Target, KTSC domain-containing protein from *Fusobacterium*: MDNIFLKNLDSELLKHLEYIPDKNILVVTFQNNNEYLYENVTSEIFETLKTAKSNPLYEYSYGKCFHRLIRSFPDVYIFHKIG

Starting nanobody, numbered sequentially along its chain: QVQLVESGGGLVQAGGSLRLSCAASGNFNDFDIVGWYRQTPGSQRELVATIIGRRSSYAGNTNYVDSVKGRFTISGDNAKNTVYLQMSSLKPEDTAVYYCNLDRLVRSSGGFDNYWGQGTQVTVSS

Computed backbone of the complex, before any changes:
Amino acid sequence: MDNIFLKNLDSELLKHLEYIPDKNILVVTFQNNNEYLYENVTSEIFETLKTAKSNPLYEYSYGKCFHRLIRSFPDVYIFHKIG
Amino acid sequence: QVQLVESGGGLVQAGGSLRLSCAASGNFNDFDIVGWYRQTPGSQRELVATIIGRRSSYAGNTNYVDSVKGRFTISGDNAKNTVYLQMSSLKPEDTAVYYCNLDRLVRSSGGFDNYWGQGTQVTVSS
Repeated sequence: MDNIFLKNLDSELLKHLEYIPDKNILVVTFQNNNEYLYENVTSEIFETLKTAKSNPLYEYSYGKCFHRLIRSFPDVYIFHKIG
Repeated sequence: QVQLVESGGGLVQAGGSLRLSCAASGNFNDFDIVGWYRQTPGSQRELVATIIGRRSSYAGNTNYVDSVKGRFTISGDNAKNTVYLQMSSLKPEDTAVYYCNLDRLVRSSGGFDNYWGQGTQVTVSS
């Protein structure tokens, strides 16, 4: 499967999402240009994040979706600061 | 540009062991993501194992597909620019062409550069 790159998100917190579906790896660039790599992000989880702007459960927000779905579980989504 | 060359494949009896090598033409970056894939004729390539970067010593940097857990180990040797797949307790269903794959972050443009090796055949006889 091809890697996915979402650039310049409509979000005050998140800038870019880069996803490797086969390896379950998500790289997040924040608006302050810090970069983090997250492991164990399945395609189902990524699709939920990708479609956050149409999801009332996350108040139509990429940032709230990311925080509630991924960042709140650091023992599941092992992360590394990479830039 | 990175070139990847696999080696170590061959014919082995069920229950046996092989070690595959993936040699890179240059140094690995700290957060390069290397994967071993396998493919049988008529099927899509499937991920077997991944390792992130050269830091093979920390526990969170490797992952495996369930069918190989406990039998296969992925590891790296940064001095040799090489990633290994140690395969043990081999089964006939492990018969496939094994490919090395690298995803490398491209900081200036974003996204990942992706590289594949040529593949190495593993055949497990019963």

Every structure described here, and every effect on binding, comes from a structure prediction model and not from a laboratory measurement.

## G111→H

G111 sits late in CDR3. In the starting design its backbone hydrogen-bonds to the target's E18, on a strand. This edit gives a position that had no side chain a bulky, aromatic imidazole.

The variant is predicted to leave the stability of the complex about where it was, so the working design kept G111. In the model, H111 loses the backbone hydrogen bond to E18 and packs against the target's F5 instead. An aromatic contact gained may roughly offset the hydrogen bond lost.

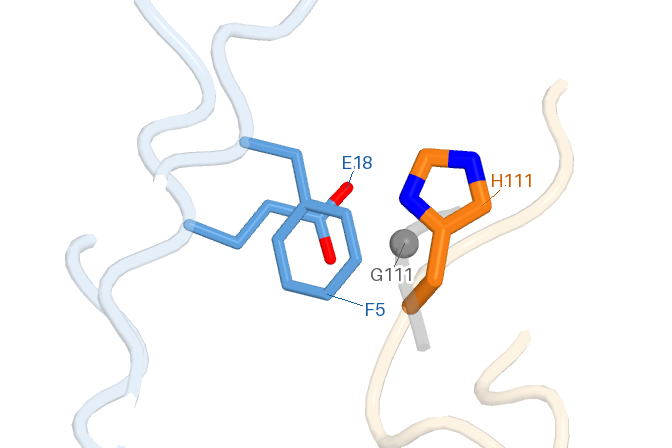
G111→H in close-up, with the old side chain gray, the new one orange, and the target's F5 and E18 blue. Here and below, any dashes link polar atoms that lie close in one sampled model; the description keeps to bonds found in a majority of the models.

## G111→S

The next variant returned to the same glycine, with its backbone hydrogen bond to E18, and put serine there: a small, polar side chain, far more modest than histidine.

This edit is predicted to destabilize the complex, and the working design stayed unchanged. The model did not place this variant with confidence, so its contacts cannot be read. Serine adds very little bulk, so size alone is a poor explanation, and the contacts offer no better one.

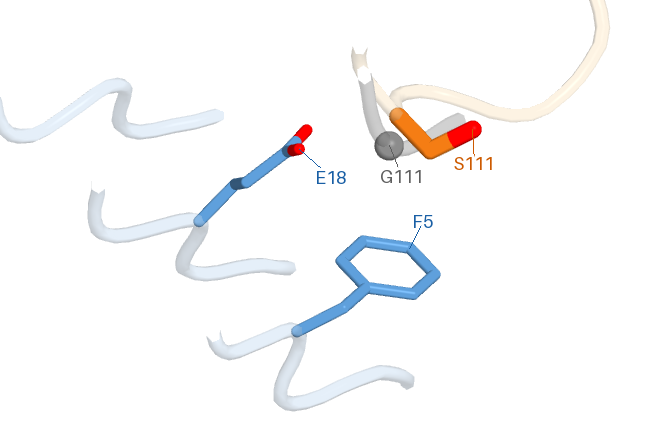
G111→S in close-up, with the target's F5 and E18.

## S109→G

Two residues earlier in CDR3, S109 lay near the target's F5 and K7 without making a firm contact with either. The edit removes its side chain altogether.

The variant is predicted to stabilize the complex, and G109 was carried forward into the working design. The loop now runs close to F5, K7, H16 and E18, still with only light contact. Elsewhere, the binder's R107 loses a hydrogen bond to the backbone of the target's I82. The gain probably reflects glycine's small size and flexibility, which could let the loop settle nearer the target's strands.

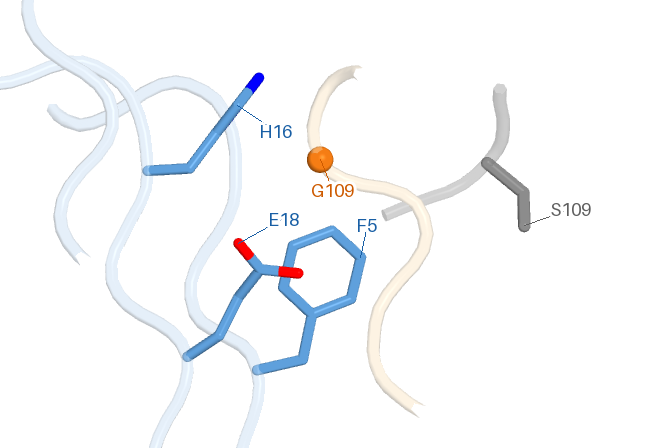
S109→G, with the old binder laid onto the new pose, beside the target's F5, H16 and E18.

## F31→D

F31, in CDR1, packed its aromatic ring against H80 and I82, on a strand near the target's C-terminus. Aspartate replaces that ring with a short, negatively charged side chain, in a neighborhood that also includes the target's K81.

The edit is predicted to strongly destabilize the complex, so F31 remained. No reliable placement came out of the model for this variant, and its new contacts are unknown. The likeliest reason is the loss of a large nonpolar surface beside I82, which a small charged group cannot replace.

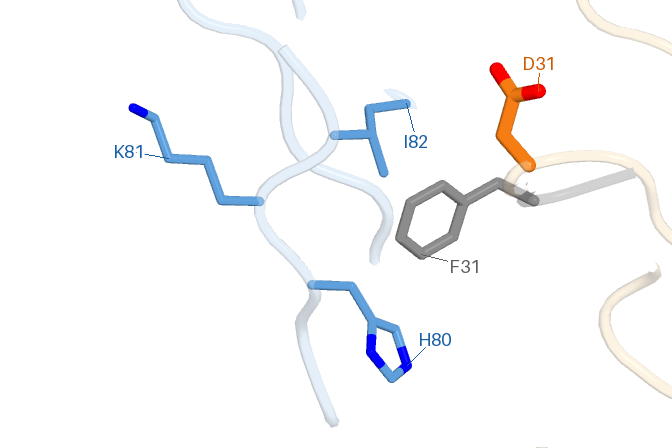
F31→D, with the variant laid onto the earlier design's pose, beside the target's H80, K81 and I82.

## I52→A

In CDR2, I52 packed on the target's I25 and on the carbon chain of E39, both strand residues. Alanine is also nonpolar, but it has much less surface to offer.

This variant, too, is predicted to strongly destabilize the complex, and the working design kept I52. Again the model gave no trustworthy pose to read contacts from. Since the edit keeps the nonpolar character and removes most of the bulk, lost packing is the natural inference.

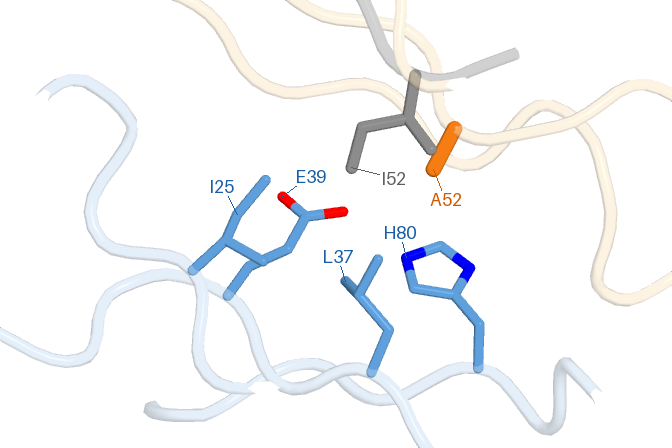
I52→A in close-up, with the target's I25, L37, E39 and H80.

## G111→D

Position 111 came up again, its backbone still hydrogen-bonded to E18 in the working design. Aspartate is not much larger than serine, but it carries a negative charge.

The variant is predicted to strongly destabilize the complex, and G111 stayed. D111 no longer bonds to E18 and only grazes F5, while the binder's L105 loses its packing on the target's V27. Repulsion between the new negative charge and that of E18 is a plausible cause.

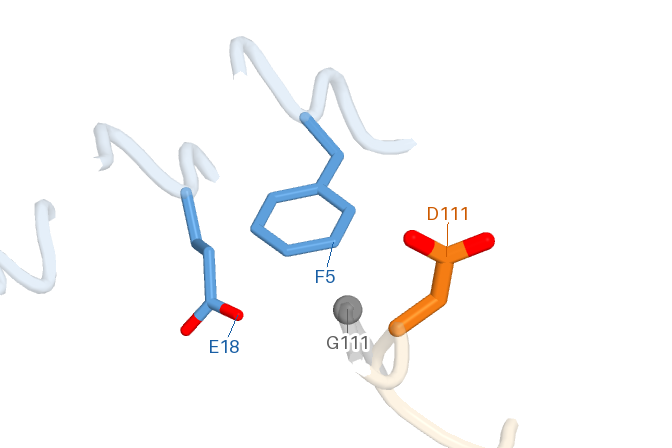
G111→D in close-up, with the target's F5 and E18.

## T50→Y

T50, in CDR2, packed on K23, a residue in the target's helix. Tyrosine brings a much larger aromatic ring with a hydroxyl at its end.

The edit is predicted to stabilize the complex, and Y50 joined G109 in the working design. Y50 keeps the contact with K23, packs on I25 and E39 as well, and hydrogen-bonds to E39. Nearby, the binder's N63 gains a hydrogen bond to the target's N40, and R107 regains its bond to the backbone of I82, though F31 stops packing on H80. A broad side chain that is both aromatic and polar seems suited to a patch where a nonpolar residue lies between charged ones.

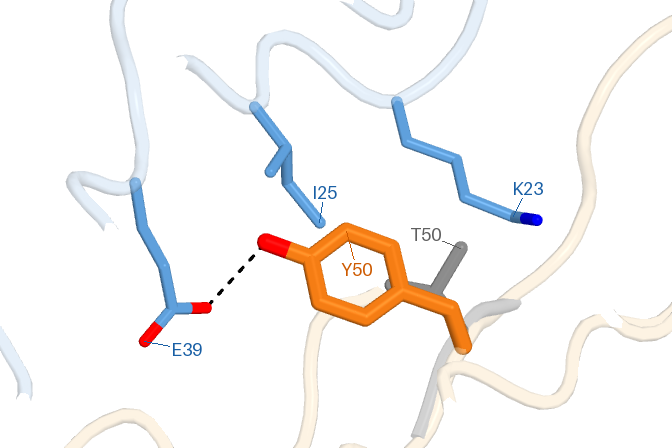
T50→Y in close-up, with the target's K23, I25 and E39.

## G111→R

Arginine at position 111 is long and positively charged, and it would sit next to the negatively charged E18, to which the glycine's backbone was bonded.

Even so, the variant is predicted to destabilize the complex, and the working design kept its glycine. R111 retains the backbone hydrogen bond to E18 and packs on F5, and the backbone of the binder's F112 also bonds to E18. Against that, L105 loses V27 and Y37 loses its packing on K23. The model shows no salt bridge between R111 and E18, so the opposite charges appear to bring little, and the disturbed neighbors may account for the loss.

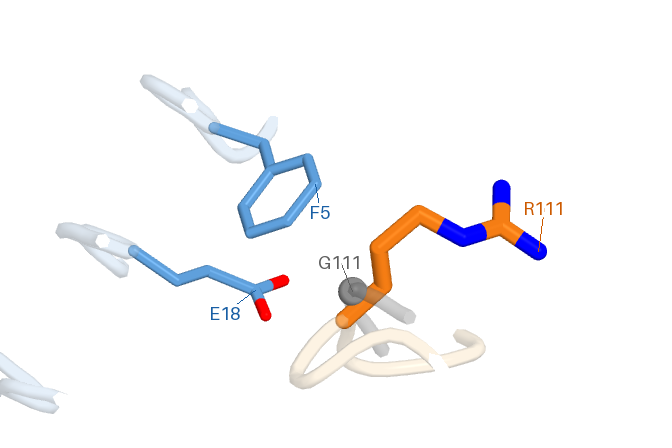
G111→R in close-up, with the target's F5 and E18.

## G109→Y

The glycine carried forward at 109 lay close to F5, K7, H16 and E18. Tyrosine puts a large aromatic ring in its place.

This variant is predicted to destabilize the complex, so G109 stayed. Y109 comes only loosely near K7, and the binder's Y37 loses both its hydrogen bond to D22 and its packing on K23, in the target's helix. The ring is probably too bulky for the loop to keep its close approach.

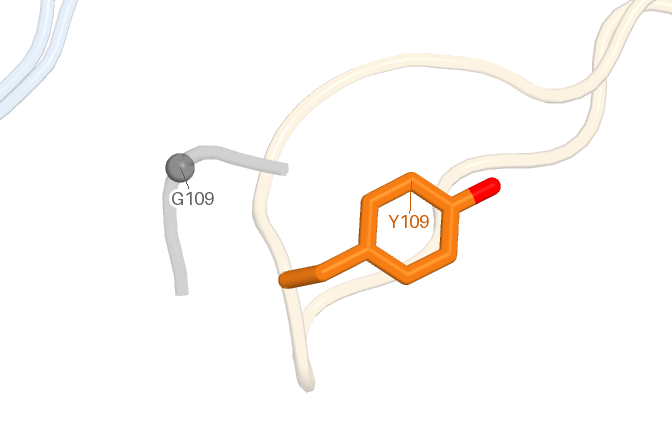
G109→Y, with the old binder laid onto the new pose; no target residue is close enough to be drawn.

## Y50→V

Y50, already part of the working design, packed on K23, I25 and E39 and hydrogen-bonded to E39. Valine is nonpolar and compact, with neither ring nor hydroxyl.

The edit is predicted to strongly destabilize the complex, and Y50 was kept. The model reached no dependable pose, so the new contacts cannot be listed. Valine cannot make a side-chain hydrogen bond to E39 and covers less surface, and either shortfall could contribute.

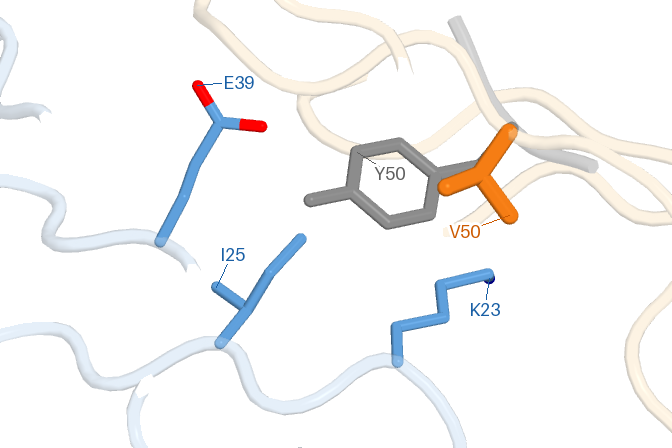
Y50→V, with the variant laid onto the earlier design's pose, beside the target's K23, I25 and E39.

## F112→Y

At the end of the CDR3 contact region, F112 packed on the target's E18, I20 and V27. Tyrosine keeps the ring and adds one hydroxyl.

The variant is predicted to destabilize the complex, leaving F112 in place. Y112 holds all three packing contacts and even gains a backbone hydrogen bond to E18. Elsewhere, L105 loses V27, and Y37 exchanges its hydrogen bond to D22 for one to K23. A polar hydroxyl may be poorly accommodated beside I20 and V27, though the direct contacts alone would not have suggested a loss.

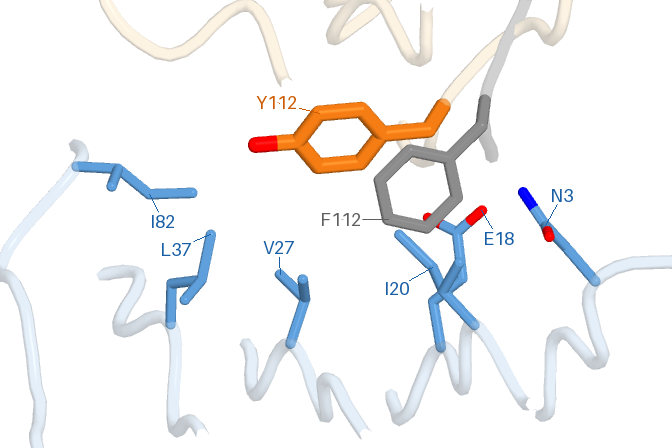
F112→Y in close-up, with the target's N3, E18, I20, V27, L37 and I82.

## N114→D

N114 lies at the far end of CDR3 and made no lasting contact with the target. Aspartate is nearly the same size but adds a negative charge.

The edit is predicted to make no real difference to the stability of the complex, and the working design kept N114. D114 does not touch the target steadily either, although Y37 loses its hydrogen bond to D22. A near-neutral result fits a residue outside the interface.

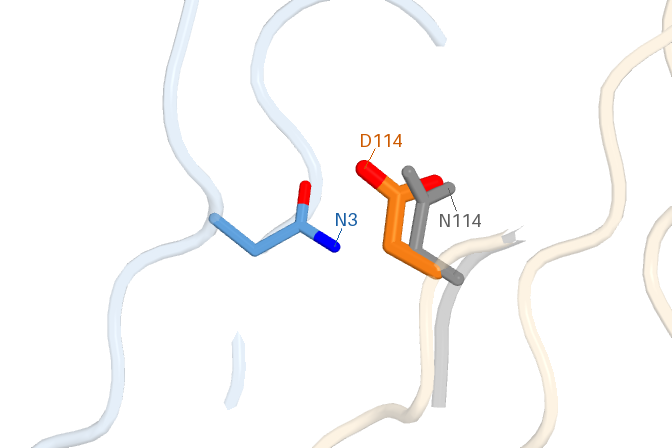
N114→D in close-up, with the target's N3.

## D103→E

D103, in CDR3, did three things at once: it formed a salt bridge with K23, hydrogen-bonded to N3 and packed on I20. Glutamate has the same charge on a side chain one carbon longer.

The variant is predicted to strongly destabilize the complex, so D103 remained. Yet E103 keeps all three contacts in the model. F31 loses I82, N63 loses N40, and Y37 trades D22 for K23, while I33 and I52 pick up L37 and H80. The contacts do not clearly explain so large an effect; the extra length may simply fit less well.

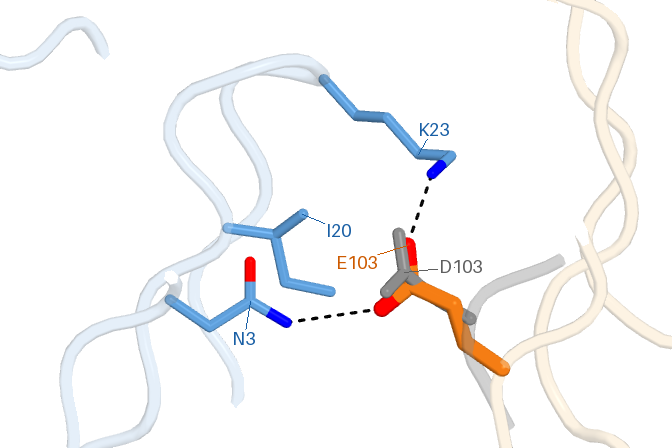
D103→E in close-up, with the target's N3, I20 and K23.

## S108→R

S108 sat in CDR3 near the target's H16 and E35 without engaging either firmly. Arginine is long and positively charged, and E35 is negative.

The edit is predicted to stabilize the complex, and R108 joined G109 and Y50 in the working design. The R108 side chain hydrogen-bonds to the backbone of N33 and packs on N33 and E35, while its own backbone bonds to E35. R107 now packs on I82 but gives up its hydrogen bond to that residue's backbone, and Y37 loses its bond to D22. Attraction between arginine and E35, together with its longer reach, is the probable source of the gain.

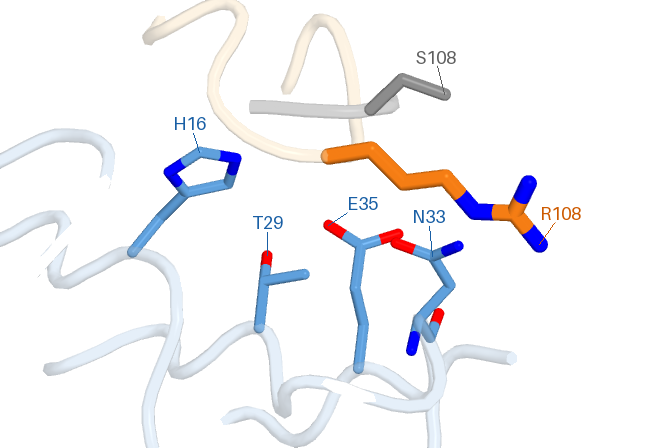
S108→R in close-up, with the target's H16, T29, N33 and E35.

## I33→K

I33, in CDR1, packed on K23 and I25, and its backbone hydrogen-bonded to K23. Lysine exchanges a nonpolar side chain for a long, positively charged one.

This variant is predicted to strongly destabilize the complex, and I33 was retained. The model offered no pose firm enough to interpret. A positive charge placed close to the target's own K23 would be repelled, and nonpolar packing on I25 would suffer too.

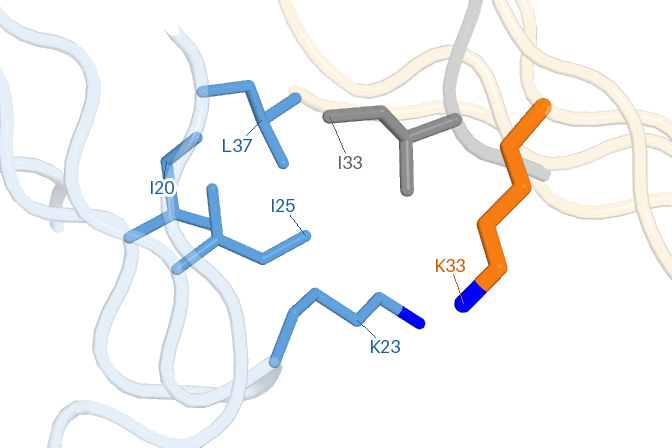
I33→K in close-up, with the target's I20, K23, I25 and L37.

## G109→Q

G109 now had T29 as well as F5, K7, H16 and E18 close by. Glutamine is uncharged and polar, longer than serine but without tyrosine's ring.

The variant is predicted to strongly destabilize the complex, so glycine stayed. Q109 finds no lasting contact with the target. Around it, L105 loses I82, the backbone of R108 loses E35, and F112 loses V27. As with tyrosine, a larger side chain here seems to push the loop out of place.

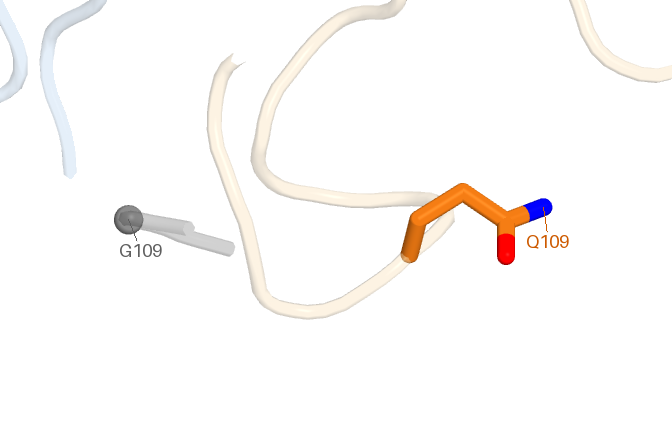
G109→Q, with the old binder laid onto the new pose; no target residue is close enough to be drawn.

## The best design and what this target favors

The best design carries three edits, S109→G, T50→Y and S108→R, and together they are predicted to strongly stabilize the complex relative to the start: QVQLVESGGGLVQAGGSLRLSCAASGNFNDFDIVGWYRQTPGSQRELVAYIIGRRSSYAGNTNYVDSVKGRFTISGDNAKNTVYLQMSSLKPEDTAVYYCNLDRLVRRGGGFDNYWGQGTQVTVSS

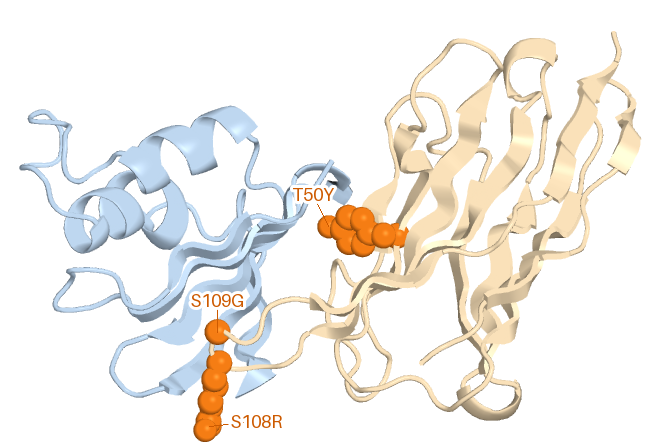
The whole final complex, with the target pale blue, the binder pale orange, and the side chains that differ from the start shown as orange spheres.

The predictions favor a nonpolar core ringed by matched charges. F31, I33, I52 and F112 supply the nonpolar side chains, facing I82, I25, L37, I20 and V27. Charge, lost bulk or even one added hydroxyl was predicted to cost stability at the positions where each was tried. L105 packs on V27 and I82 in the final model, but it was never varied.

Position 50 favors a large aromatic side chain that can also hydrogen-bond to E39; threonine and valine were both predicted to do less well. Around the core, negative D103 pairs with K23, and positive R107 and R108 lie against E35. Only 103 and 108 were tested: aspartate was favored over glutamate, and arginine over serine.

Position 109 favors glycine over serine, tyrosine and glutamine, so bulk there is best avoided. Glycine also held at 111, but less simply: histidine was predicted to be neutral, serine and arginine worse, and aspartate much worse. Neither size nor charge explains that whole series, though a negative charge beside E18 looks especially unwise. The same caution applies to a positive charge beside K23.